Substitutions in a minibinder against an RpiR family regulator

Our target is an RpiR family transcriptional regulator from Rhodovulum bhavnagarense.

Target sequence: MSWGVFRVSCPIPHRIAKTQRFFIGSLKNKCPCFIMDATLRLRLCARLVDEIETLPPRMQAAAKYVVDNGNDFGLDPIRASAKKIGVSPNTLVRLARHLGFDSFDALRAAFRTALVERHDSDSGETWLRRMAAAGPMGAAQARVARNELDIVGRSLQLLRPELAAAVTEDLTAARNVYVTATRASYTLAYYFHYVARMARKRRLTVTRLSA

Starting binder: MEVFVFLLFQLFRVRERLRELADDDDDDDDFFFNITIYAYPDGGDDDDPKILEFTSPSDRRRFRRR

Backbone model:
């Protein structure tokens, strides 16, 4: 899910992002300025936890329910959630307004968005199963895709954060970096060389390819 | 910073891919993936480099810094 963080794009912030922030900063409470990304539910829950002691008792109950039962909250209509909490539906409307949403459904949508992202992951698994049943080529595609996912998982287990930090520090600080490779490994070594030259803080100008 | 993390991940990923493609009976070192990275600090190539080896899928050697 966070593979976009490892993109080989330039680390300099994009100008478009600054332009977007300038326009958004002047439009409080309007609309889609709430960034509906994967972290919105987490940020809302963190805010509720931080504020819970300052809320009226019925809103405390609603906040606790939302933090503890976010999946059900995203799926249930307002009356069902209110019944499960033991409060009036108006309490949930007030909670939504407190969090900066125009309506209960707007707040609920933030939690549905998190479920949709989990569904996309589940949908990916479902999609692979359908592909596997779609004849010999579909089955071959599913096997290849499944193997790639397994390889990613094992690779993540091998790339410990401590190792990644140490190697990154050494490569950034080194005056000269040489990369050697044999035969077919040469293509990956060249890829490493090419991509590493995109890093702003380190010149990797010398690469020894072959052995 | 994130570029190098990405590159390290790619090196591990390709090594694991080649491990999947190799026959279990193929412990022959002549057939395997071999990339070594040498990082020399200031002071030229005569200094002891930091070394990162990526070798055969059957090779589970630790990442070496020296």

Every structure and binding effect we discuss is predicted by computation, not measured.

1. With p.Phe12Ala, p.Arg13Leu, p.Val14His and p.Asn34Lys, the binder is expected to bind about as tightly as the starting design. In its first helix, Ala12 gives up target Leu158, Leu159 and Leu163, Leu13 trades a salt bridge to target Glu148 for hydrophobic contacts, and His14 gains a hydrogen bond to target Ser185. On the first strand, Lys34 preserves backbone pairing with target Thr182. Gains may offset losses. The template, our best design so far, stays unchanged.

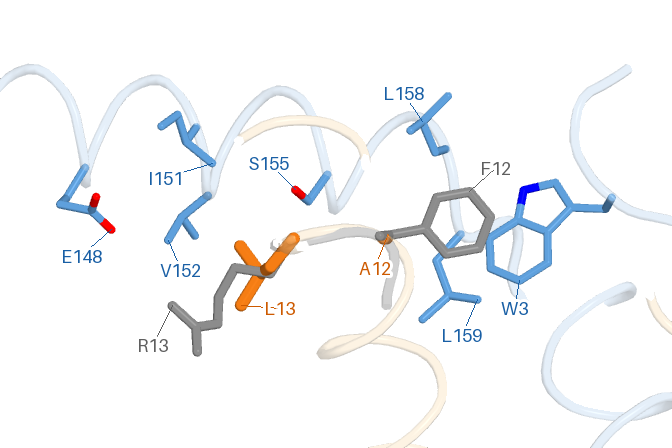
Here are p.Phe12Ala and p.Arg13Leu near target Glu148, Ser155 and Leu158, with old side chains gray, new ones orange and target residues blue. Here and below, any dashes link polar atoms that lie close in one sampled model; the description keeps to bonds found in a majority of the models.

2. The predicted affinity conferred by p.Met1Leu, p.Glu2Gly, p.Val3Ile and p.Ile37Arg trails that of the template. This mutant has no reliable placement, so we reason from the old contacts. Binder Ile37, on the first strand, lies against target Val179 and Phe192, a greasy site that probably resists a charge. The N-terminal substitutions could also contribute.

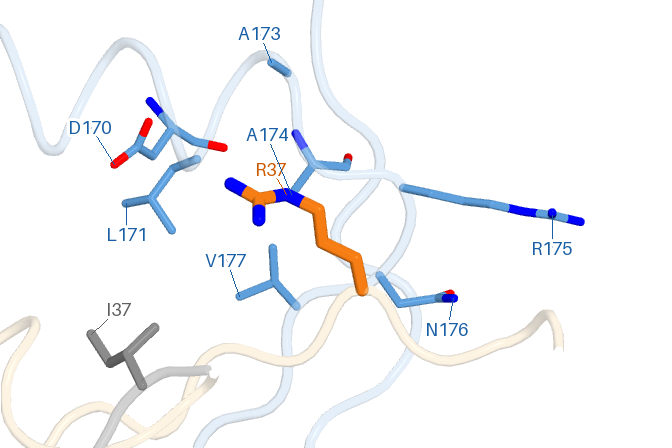
We see p.Ile37Arg laid onto the template's pose, near target Leu171 and Val177.

3. Together, p.Glu2Asp and p.Phe4Tyr strengthen predicted binding. Position 2 makes no steady contact before or after. In the helix, Tyr4 retains target Thr168 and Leu171 and exchanges Ala199 for Lys201. A ring with a polar tip may suit this partly polar spot, although neither substitution is tested alone. This mutant becomes the template.

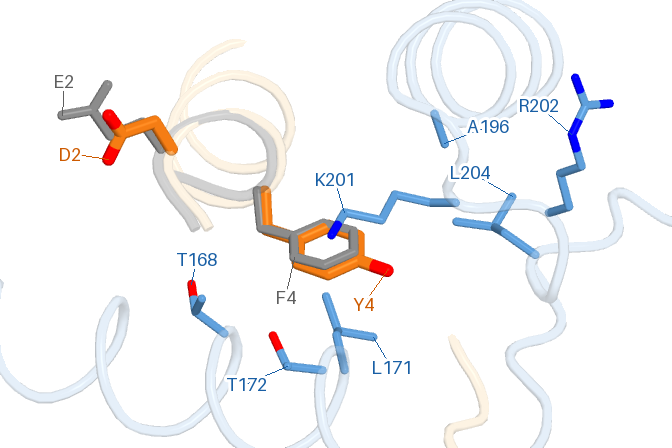
We see p.Phe4Tyr and p.Glu2Asp with target Thr168, Leu171 and Lys201.

4. For binding, the pair p.Phe12Ser and p.Ile37Val is predicted to be detrimental. Binder Ser12 only grazes the target helix that phenylalanine covered, and the shorter Val37 keeps target Val179 but loses Phe192. Since mutant 1 tolerates a small residue at 12, I lean toward position 37 as the cause.

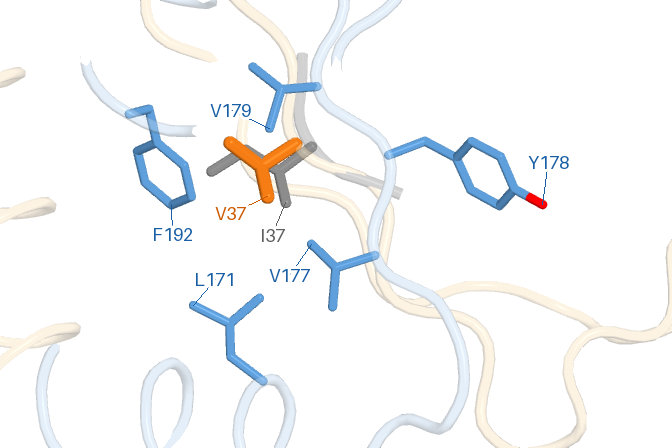
This is p.Ile37Val beside target Val179 and Phe192.

5. Put simply, p.Phe6Tyr and p.Leu11Met should, by prediction, leave the binder sticking much as before. Both sit in the helix. Tyr6 adds a hydrogen bond to target Tyr191 and touches Val195, while Met11 covers target Leu188 and Phe192 as leucine does. An extra hydrogen bond need not pay, and we keep the template.

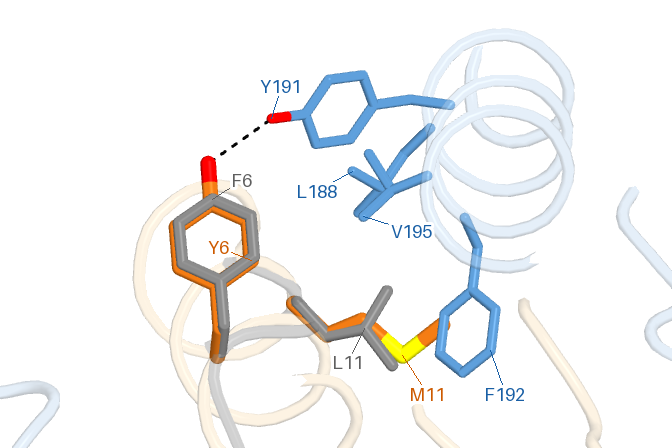
We see p.Phe6Tyr and p.Leu11Met facing target Leu188, Tyr191 and Phe192.

6. With p.Phe12Lys and p.Asn34Met, the binder is expected to bind far less tightly. No trustworthy pose emerges. Lysine would bring charge to target Leu158 and Leu159, a plausible penalty. Binder Asn34 bonds through its backbone and gives way to lysine in mutant 1, making it the lesser suspect.

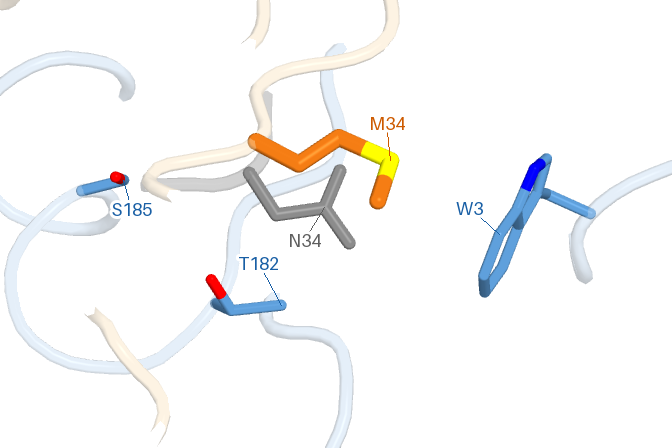
This is p.Asn34Met near target Thr182 and Ser185.

7. The predicted affinity conferred by p.Phe32His, p.Tyr40Phe, p.Asp42Glu and p.Lys50Ser exceeds that of the template. In the loop before the first strand, His32 hydrogen-bonds to target Thr182, where phenylalanine only brushed the surface. Phe40 preserves strand pairing, while Glu42, in the next loop, loosens its contact with target Arg175. On the second strand, Ser50 replaces a salt bridge to target Asp170 with a hydrogen bond. Binder Asp46 also gains a salt bridge to target Arg175. Better polar matching may explain the gain, and all four substitutions enter the template.

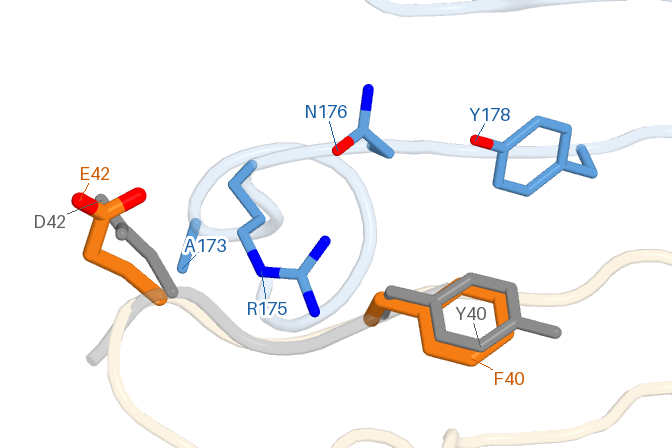
We see p.Tyr40Phe and p.Asp42Glu beside target Arg175, Asn176 and Tyr178.

8. Combining p.Leu7Ile, p.Glu16Tyr, p.Tyr38Phe and p.Arg65Gly greatly weakens predicted binding. The pose is uncertain, so consider what is at stake. In the helix, Leu7 fits against target Phe192, Val195 and Ala196, and Glu16 pairs with target Arg154. Strand residue Tyr38 rests on target Tyr178, and C-terminal Arg65 forms salt bridges with target Glu169 and Asp170. We cannot apportion the loss.

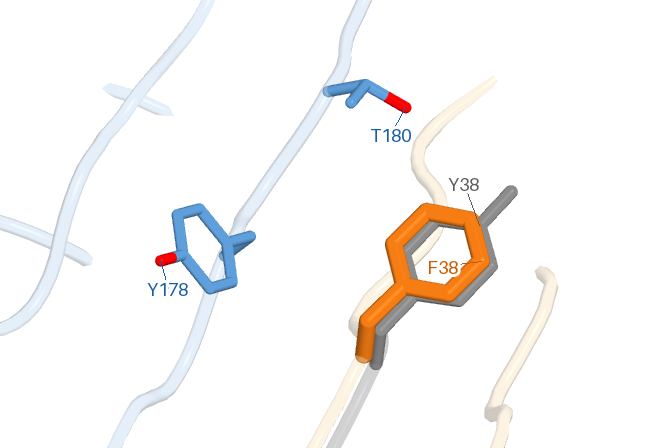
This is p.Tyr38Phe next to target Tyr178 and Thr180.

9. For binding, the set p.Glu16Thr, p.Ile37Val, p.Tyr38His and p.Ala39Gly is predicted to be strongly detrimental. The binder shifts: His38 pairs with target Arg175 and Asn176, Val37 leaves target Phe192, and Asn34 loses its backbone bonds. Thr16 also forfeits the salt bridge to target Arg154. Smaller side chains and a flexible glycine may let the strand slip out of register.

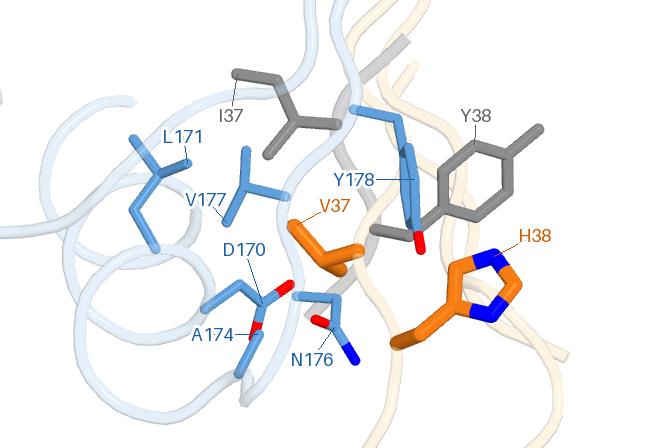
We see p.Tyr38His and p.Ile37Val near target Asn176, Val177 and Tyr178, with the old binder laid onto the new pose.

10. Put simply, p.Leu7Tyr and p.His32Gln make the binder stick less tightly in the prediction. Tyr7 hydrogen-bonds to the backbone of target Leu188 but abandons Val195 and Ala196, suggesting that a ring fits poorly. Gln32 loses histidine's hydrogen bonds to target Thr182. Either could account for the decline.

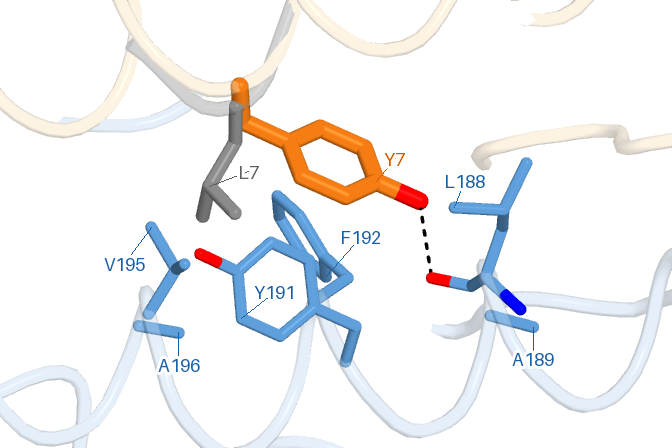
This is p.Leu7Tyr among target Leu188, Phe192, Val195 and Ala196.

11. With p.Val5Glu and p.Arg61Ile, the binder is expected to bind more tightly. Helix residue Glu5 settles against target Thr168, which valine hardly reaches, while Ile61, on the third strand, lets go of target Leu158. Binder Tyr4 gains target Thr172 and Phe192, but other contacts disappear, so the contacts offer no clear explanation. This mutant becomes the template.

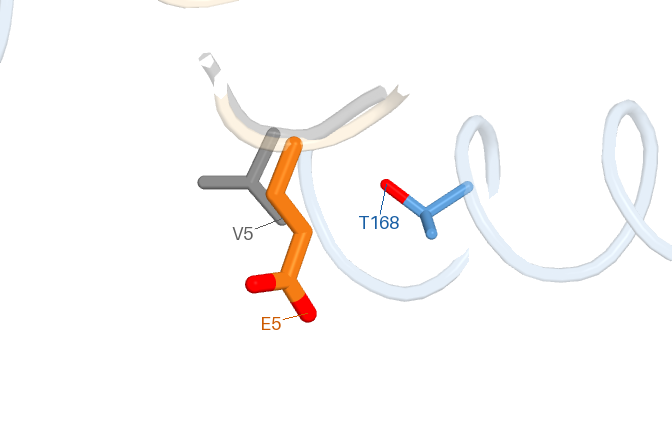
This is p.Val5Glu beside target Thr168.

12. The predicted affinity conferred by p.Glu5Tyr, p.Leu11Tyr, p.Phe12Ala and p.Glu16Arg falls far below the template's. Along the helix, Tyr5 moves off target Thr168, Tyr11 off Phe192, and Ala12 off Leu158 and Leu159. Binder Arg16 brings positive charge close to target Arg154. Repulsion probably compounds the lost packing.

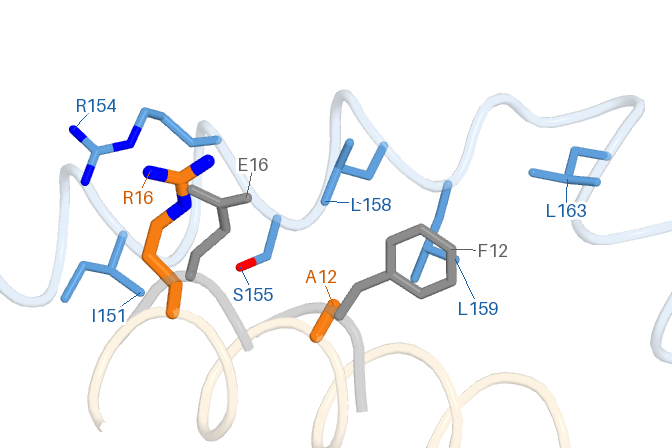
We see p.Glu16Arg and p.Phe12Ala facing target Arg154, Leu158 and Leu159.

13. Together, p.Phe9Leu and p.Arg13Leu leave predicted binding essentially unchanged. In the helix, Leu9 keeps target Leu156 and swaps Val152 for Leu159. Leu13 surrenders the salt bridge to target Glu148 but lies against Ile151, Val152 and Ser155. As in mutant 1, hydrophobic contact seems able to replace that charge pair. The template stands.

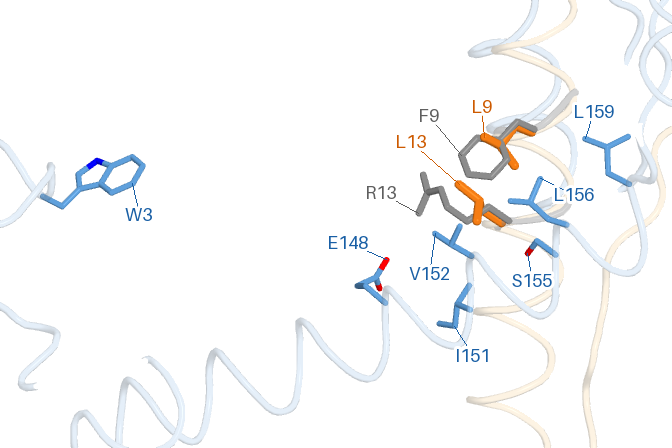
We see p.Arg13Leu and p.Phe9Leu with target Glu148, Ile151, Val152 and Leu156.

14. For binding, the pair p.Glu5Gln and p.Phe40Leu is predicted to be roughly neutral. Gln5 still touches target Thr168, and Leu40 maintains backbone pairing and contact with target Tyr178. Apparently the binder needs neither the charge at 5 nor the ring at 40. We retain the template.

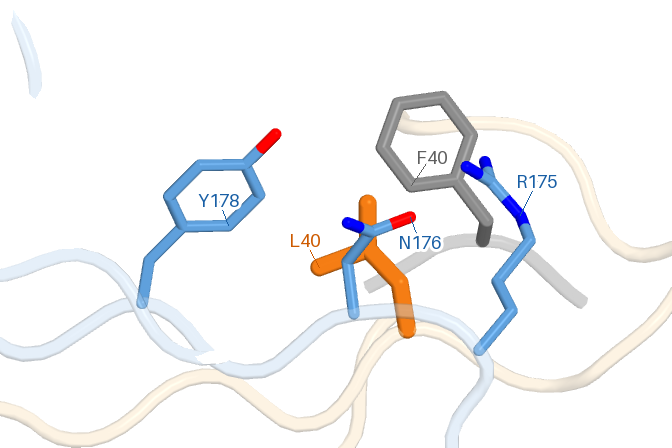
This is p.Phe40Leu by target Arg175, Asn176 and Tyr178.

15. Put simply, p.Ala39Arg and p.Glu42Lys are predicted to make the binder stick far less tightly. Arg39 puts a long side chain where alanine nestles against target Asp170 and Leu171, and neighboring binder contacts break, including Ile37 with target Phe192. Lys42 sits against target Arg175 and near Arg203. Crowding and repulsion are both plausible.

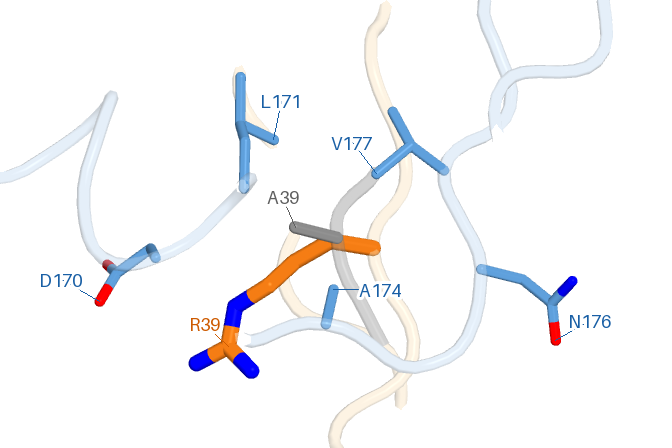
This is p.Ala39Arg against target Asp170, Leu171 and Ala174.

16. With p.Phe40Tyr and p.Phe63Gln, the binder is expected to bind less tightly. Tyr40 restores the starting residue and keeps the same contacts. On the third strand, however, Gln63 loses the hydrophobic patch of target Leu163, Ala166 and Val167 that phenylalanine covers. That is the likelier cause.

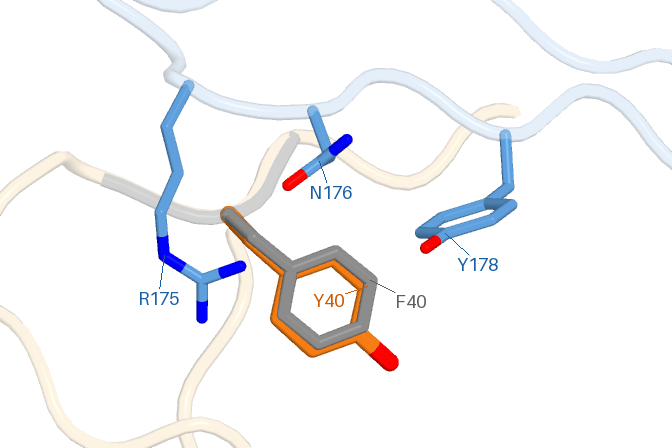
This is p.Phe40Tyr alongside target Arg175, Asn176 and Tyr178.

17. The predicted affinity conferred by p.Met1Glu, p.Asp2Asn, p.Phe6Gly and p.Asn34Lys trails the template's by a wide margin. Glu1 makes no steady contact, Asn2 adds a hydrogen bond to target Thr172, and Lys34 keeps its backbone bonds. Gly6 loses target Val195 and may destabilize the binder's helix, so I suspect it most.

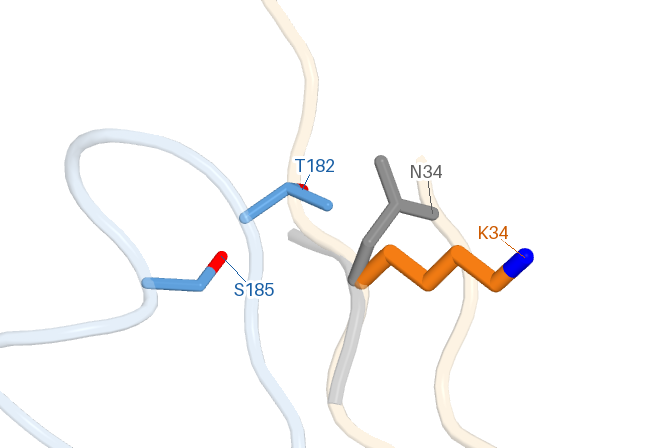
We see p.Asn34Lys next to target Thr182 and Ser185.

18. Together, p.Leu7Trp and p.Arg65Met weaken predicted binding. Like tyrosine earlier, Trp7 touches target Tyr191 and Phe192 but misses Val195 and Ala196. Met65 cannot form arginine's salt bridges to target Glu169 and Asp170. Shape and charge may both matter.

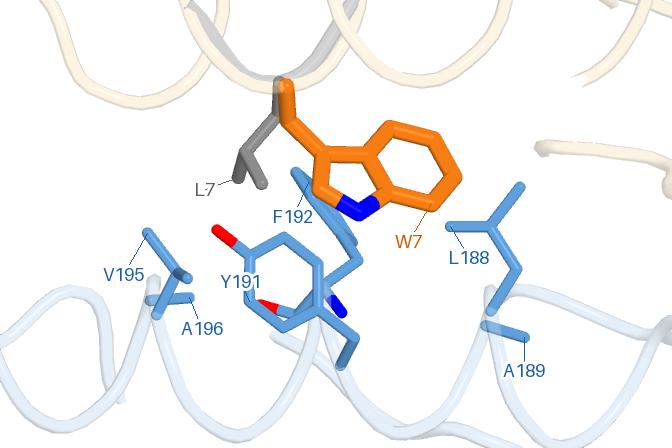
This is p.Leu7Trp among target Tyr191, Phe192, Val195 and Ala196.

Our best design is therefore mutant 11, predicted to bind far better than the start, with a confidently modelled interface. It carries p.Glu2Asp, p.Phe4Tyr, p.Val5Glu, p.Phe32His, p.Tyr40Phe, p.Asp42Glu, p.Lys50Ser and p.Arg61Ile.

Final binder: MDVYEFLLFQLFRVRERLRELADDDDDDDDFHFNITIYAFPEGGDDDDPSILEFTSPSDRIRFRRR

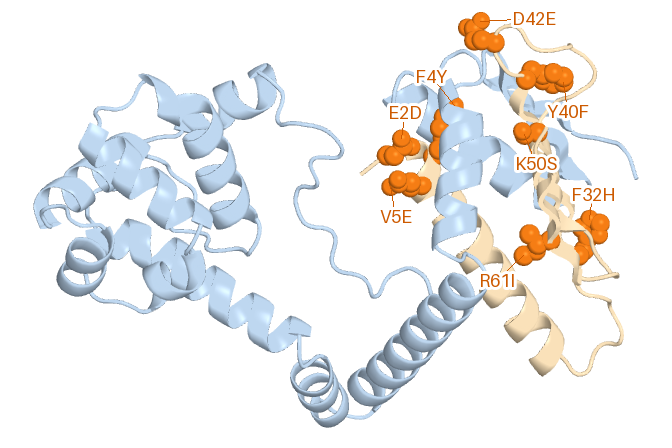
The final complex shows the target pale blue, the binder pale orange and side chains that differ from the start as orange spheres.

So what does this target want? The predictions favor a helix presenting hydrophobic side chains: Tyr4 at target Leu171, an aromatic at 6 near target Val195, Leu7 and leucine or methionine at 11 against target Phe192, and phenylalanine or leucine at 9. They also favor a strand paired with the target's edge from Arg175 to Thr182, carrying Ile37, Tyr38 and a small Ala39. Around this core, they prefer Phe63 on the patch at target Val167, hydrogen-bonding His32 by target Thr182, an acidic residue at 16 near target Arg154, and Arg65 opposite target Glu169 and Asp170. Binder positions 13 and 40 allow some variety.

Because substitutions always come in groups, the warnings are inferences: avoid large rings at binder position 7, glycine at 6 or 39, bulk at 39, shortening 37, charge at 12 or 37, and positive residues at 16 or 42, close to the target's arginines.